The target is an SseB family protein from Dermacoccus.

Target sequence: MNGAPFNQPATLATLLVTAARDDNDLLTAKVNDQTVIPLFTSHAALSASPLVAGWAKVEGDSAIRFFIRAAQRDMGVTIDDGYVSVPFSVEEVRLIADAYMALRD

Starting minibinder sequence: MKKLKKIRITVIIYREDDEDDFDEEVVELGEEDKNRFTKTFSVLLKLARKKGKGSKLRLIIKYIYEN

Backbone model:
């Protein structure tokens, strides 16, 4: 069963959502003593998560853009599909973001 | 300056309590694949669901150049 959640019409990038207080104030969480940006494959997964509370809005972006934003903030991420949560350390976030940038040209 | 041909991402997911119980997938992304990072995330989620709670991730990324 394919677990890919979203595609934009013009791209194949995975669309993820997360919680924010406002446009540039993403909520963060502690997972295993690391600060992460918790990302979700759906609004349902976000709403059910114990990692985020007190949010005012949902912000959506492609997975790779969230990884680039997280790398810039020196943070890891988690990706949660409502059944499992996959943690990415800041090192892994940077490796993936760097791989994407290398392929751009 | 060398030209990057492709990137090989080896995804290994194993259980925290049994490192010999692992699954591995290899994803290779070339220049024509730059919008296919969705496949990488889908593979990661698929493997994590298979291994369940307590899964750990290991990524090995290799840059493969022409010449």

All structures, and all verdicts on whether a mutation strengthens, weakens or preserves binding, are computed rather than measured.

Does A to I at position 48, in the binder's helix, cost any predicted binding?

Result: Yes, predicted binding drops, and the starting design remains the incumbent. A48 rests against target V84, whereas the I48 variant cannot be placed reliably. A branched side chain may be too bulky here.

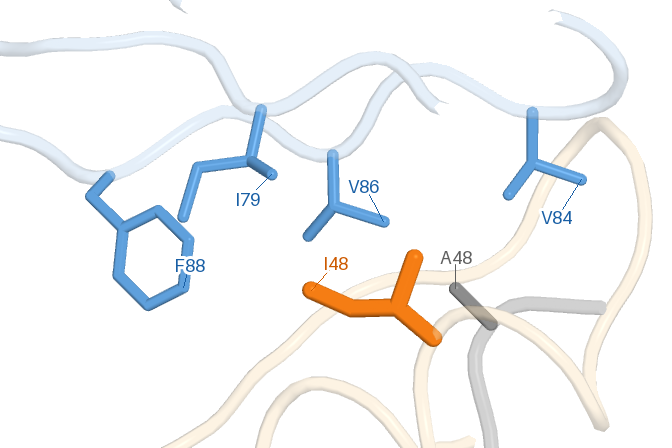
A to I at position 48, with the old side chain gray, the new one orange, and target I79, V84, V86 and F88 blue. Each close-up shows one of several predicted models, with close polar atoms joined by dashes; the description keeps to bonds found in a majority of the models.

How would you characterise the impact of R to M at position 58, in the binder's third strand, on the bound state?

Result: The modelled bound state is destabilised, so R58 stays. Arginine has no consistent target partner, yet with methionine the binder's placement becomes uncertain. The contacts do not explain why.

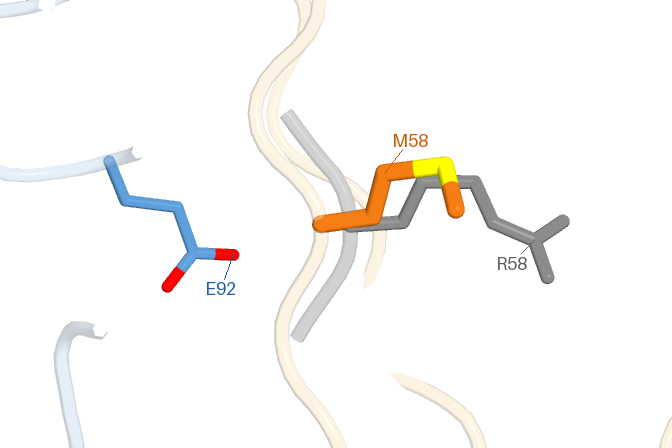
R to M at position 58, overlaid on the earlier design's pose, with target E92.

Is predicted binding increased, decreased or unchanged by E to K at position 31, in a binder loop?

Result: Increased, and this variant becomes the incumbent. E31 sits near target D105, another negative charge, while K31 hydrogen-bonds to that residue's backbone. Relief of charge repulsion probably contributes to the gain.

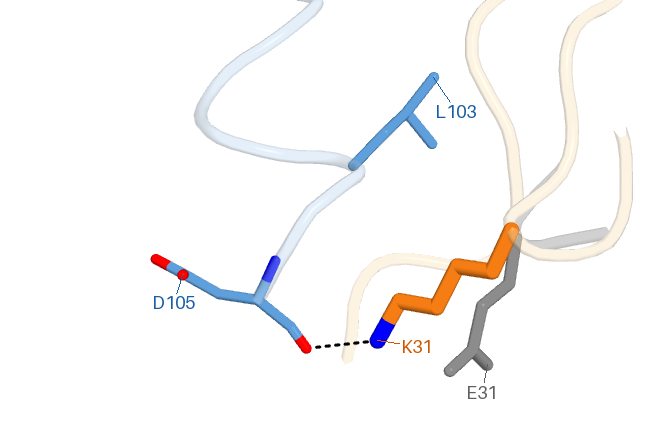
E to K at position 31, with target L103 and D105.

Does T to L at position 40, in the binder's helix, leave predicted binding unchanged?

Result: No, predicted binding goes up, and L40 joins K31 in the incumbent. Neither side chain steadily touches the target here, but the backbones of binder F37 and T38 gain hydrogen bonds to target D61, while binder F37 and F41 shed some hydrophobic contacts. Leucine favors helices more than threonine does and may help this segment settle.

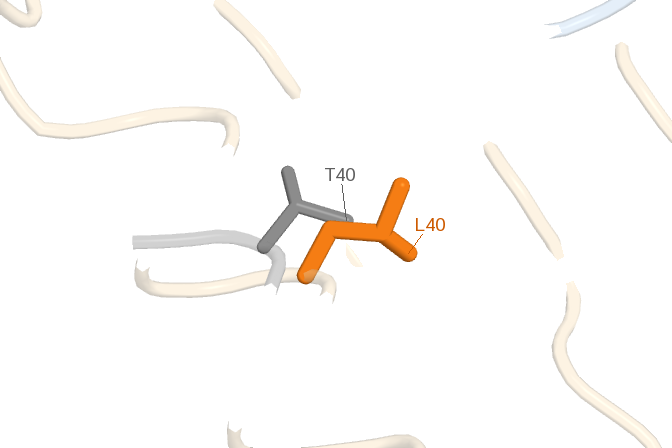
T to L at position 40, with no target residue close enough to draw.

Does K to G at position 34, in a binder loop, cost any predicted binding?

Result: No cost; predicted binding holds, and the incumbent stays. Both residues only graze target D61, suggesting that the lysine side chain adds little.

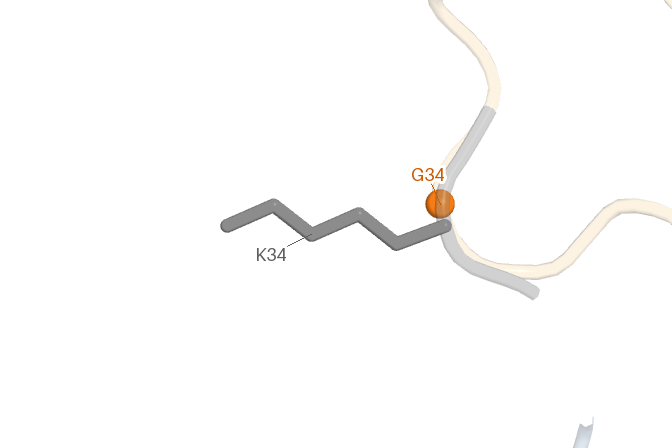
K to G at position 34, with no target residue close enough to draw.

How does E to I at position 66, in the binder's terminal loop, affect the bound state?

Result: The modelled bound state is essentially unaltered, so E66 stays. Neither residue keeps a target contact, leaving the added hydrophobic surface with no apparent partner.

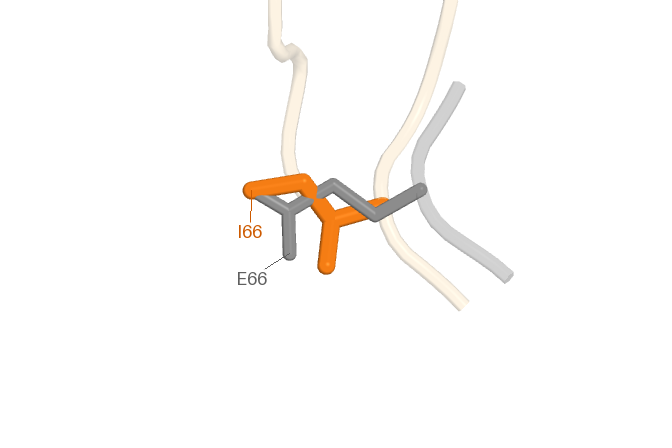
E to I at position 66, with no target residue within drawing range.

How would you classify predicted binding after N to K at binder loop position 35: increased, decreased or unchanged?

Result: About unchanged, and the mutation is not kept. N35's faint contact with target D61 disappears, as do the backbone hydrogen bonds from binder F37 and T38. New packing by the binder's helix against target A63, I96 and A99 may compensate.

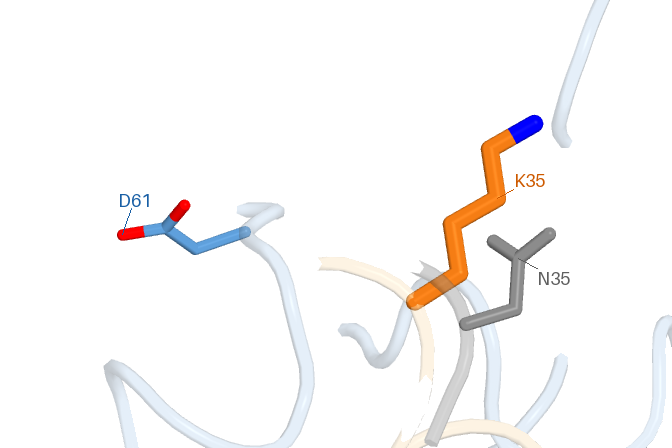
N to K at position 35, with target D61.

Does R to K at position 49, in the binder's helix, leave predicted binding unchanged?

Result: No, predicted binding goes down, so R49 stays. Both residues form a salt bridge with target D81 and touch target V84, but lysine loses the contact with target Y83. Arginine's broad, flat tip probably suits that aromatic ring better.

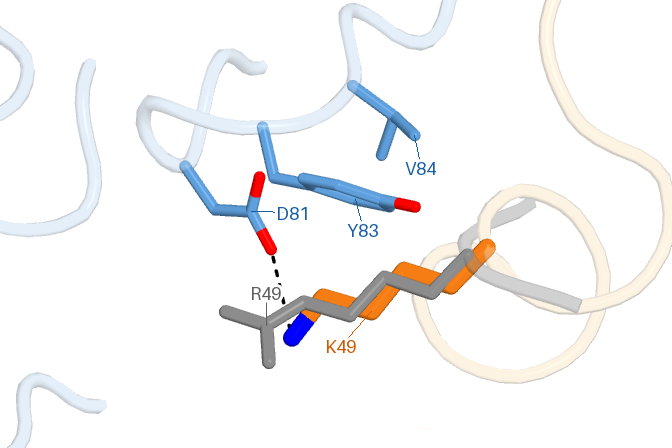
R to K at position 49, with target D81, Y83 and V84.

Does K to I at position 53, in a binder loop, carry a cost in predicted binding?

Result: Yes, predicted binding falls sharply, and the incumbent stands. K53 only brushes target Y83, and I53 has no lasting contact. Farther away, binder F37 loses its hold on target D61 and I96. The small local change hardly explains the drop; the loop may influence how the helix sits.

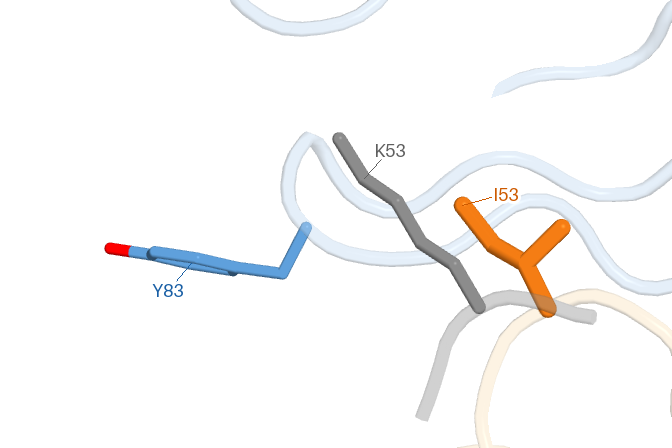
K to I at position 53, with target Y83.

What does L to R at position 57, in the binder's third strand, do to the bound state?

Result: The modelled bound state is destabilised, so L57 stays. Leucine lies against target F88 and E92. Arginine instead forms a salt bridge with target E92 and a hydrogen bond to the backbone of target P87, while the binder's helix contacts rearrange. These polar links apparently cannot replace the hydrophobic packing.

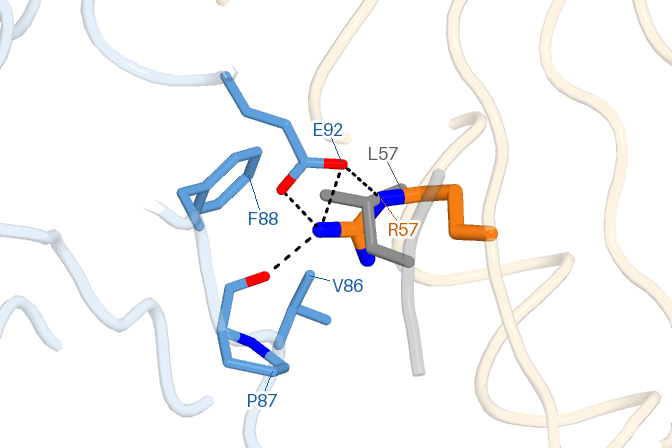
L to R at position 57, with target V86, P87, F88 and E92.

Is predicted binding increased, decreased or unchanged by N to E at binder loop position 35?

Result: Essentially unchanged, and the incumbent keeps N35. Glutamate gives up the glancing contact with target D61, as lysine does. With either charge tolerated, this side chain seems to matter little to the interface.

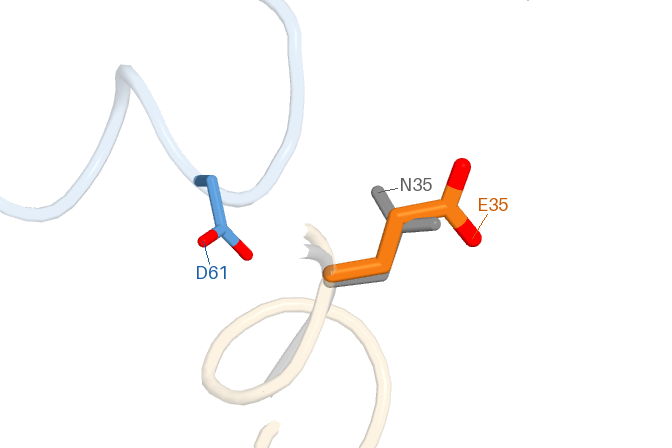
N to E at position 35, with target D61.

Does Y to W at position 63, in the binder's third strand, leave predicted binding unchanged?

Result: No, predicted binding goes down, so Y63 stays. Tyrosine lightly touches target L95, D98, A99 and A102. Tryptophan settles against A102 alone, and binder L4 loses contact with target L103. The larger ring may fit this target helix less well.

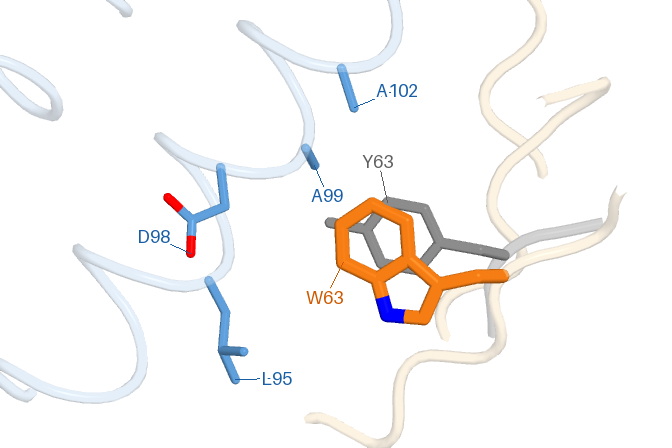
Y to W at position 63, with target L95, D98, A99 and A102.

Does Y to F at position 63 of the binder cost any predicted binding?

Result: Yes, the predicted loss is large, and Y63 again stays. Phenylalanine also trades tyrosine's light contacts for packing against target A102. Since it is smaller than tyrosine, bulk cannot explain both outcomes. Both replacements lack the hydroxyl, which suggests a polar role for that group.

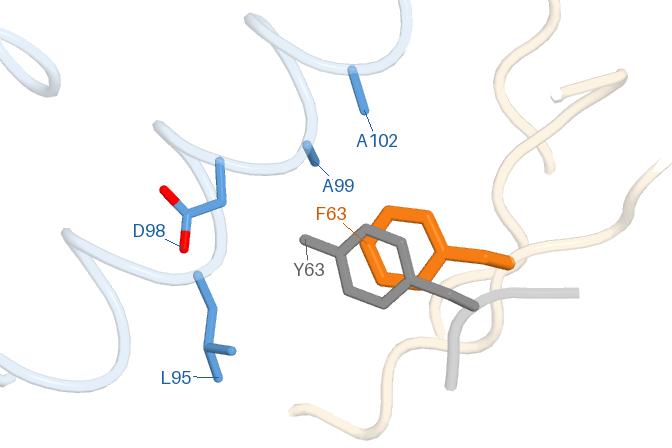
Y to F at position 63, with target L95, D98, A99 and A102.

How would you characterise the impact of R to Y at position 36, in the binder's helix, on the bound state?

Result: The modelled bound state is about as stable as before, so R36 stays. Tyrosine keeps arginine's contact with target L103, adds packing against target Y100, and makes hydrogen bonds with target D61 and the I96 backbone. However, binder L29 and F37 lose packing against target L103 and D61, respectively, possibly cancelling the gains.

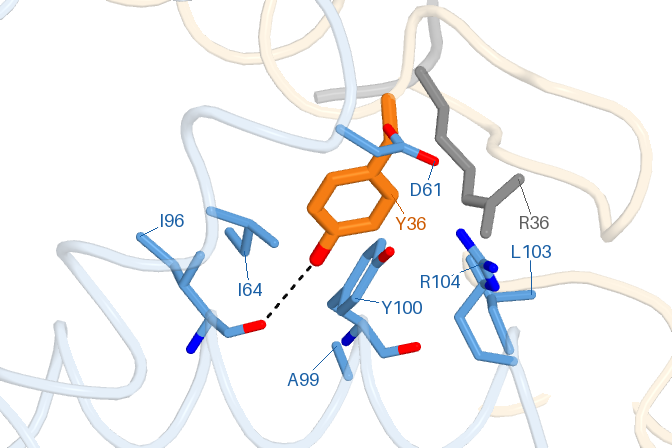
R to Y at position 36, with target D61, I96, Y100 and L103 among the residues drawn.

How would you classify predicted binding after L to K at binder helix position 45: increased, decreased or unchanged?

Result: Greatly decreased, and the incumbent keeps L45. Leucine touches target I79 and D81, whereas lysine retains only D81. Binder F37 also loses target I64 and I96, and binder T38 loses its backbone hydrogen bond to target D61. Placing a charge against hydrophobic I79 probably unsettles the helix, despite the nearby acid.

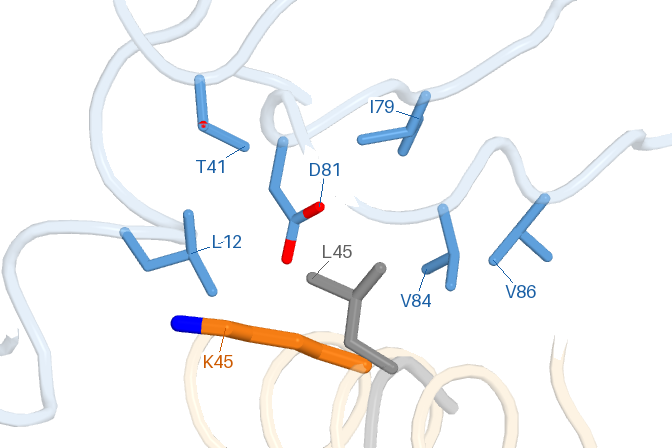
L to K at position 45, with target residues including I79, D81, V84 and V86.

Does L to V at position 44, in the binder's helix, leave predicted binding unchanged?

Result: No, predicted binding goes up, and V44 enters the incumbent. Leucine contacts target F88, while valine meets both V86 and F88. Binder L40 now reaches target I96, and binder L57 reaches target V86. The shorter side chain may let the surfaces fit more closely.

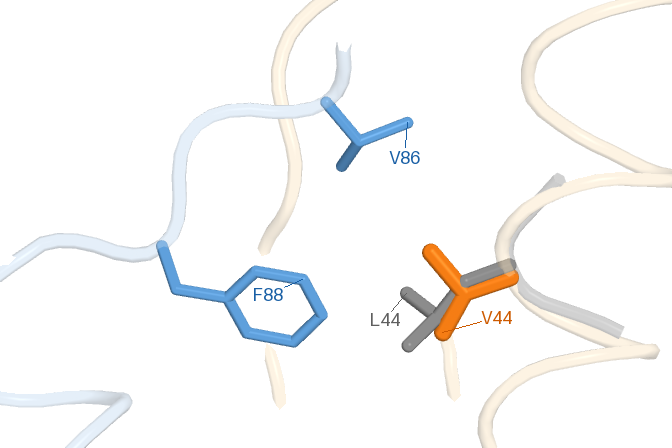
L to V at position 44, with target V86 and F88.

Does R to W at position 49, in the binder's helix, cost any predicted binding?

Result: No cost; predicted binding holds, and the incumbent keeps R49. Tryptophan replaces the salt bridge to target D81 with a hydrogen bond and lies against target P5, D81, Y83 and V84. Together with the lysine variant, this suggests that a flat hydrogen-bond donor reaching Y83 matters more than charge.

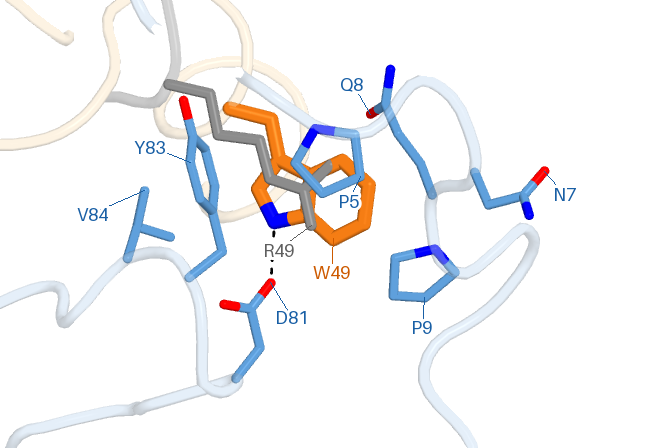
R to W at position 49, with target residues including P5, D81, Y83 and V84.

The best design overall carries E to K at position 31, T to L at position 40 and L to V at position 44. It is predicted to bind far better than the start, with a confidently modelled interface.

Final sequence: MKKLKKIRITVIIYREDDEDDFDEEVVELGKEDKNRFTKLFSVVLKLARKKGKGSKLRLIIKYIYEN

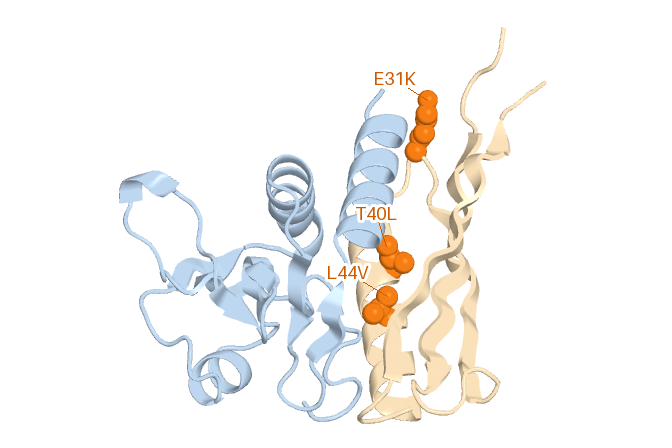
The final complex, with the target pale blue, the binder pale orange and side chains that differ from the start as orange spheres.

The predictions favor a binder with a closely fitted hydrophobic face. On its helix, F37, L40, F41 and L45 cover target I64, F67, I79, I96 and Y100, while compact V44 and A48 meet target V84, V86 and F88. Binder L57, L59 and I61 extend this face along the third strand, and binder L4, I7 and L29 gather around target L103.

Among polar contacts, the models favor hydrogen bonds from binder positions 36 to 38 to target D61, and arginine or tryptophan at 49 against target D81 and Y83. They also prefer tyrosine at 63, which in the final model hydrogen-bonds to the backbone of target A99, and lysine over glutamate at 31, near target D105. They disfavor extra bulk at 44 or 48, positive charge at 45 or 57, lysine at 49, and loss of the hydroxyl at 63. Hydrophobic replacements for binder K53 and R58 also look best avoided, although neither residue makes much contact with the target.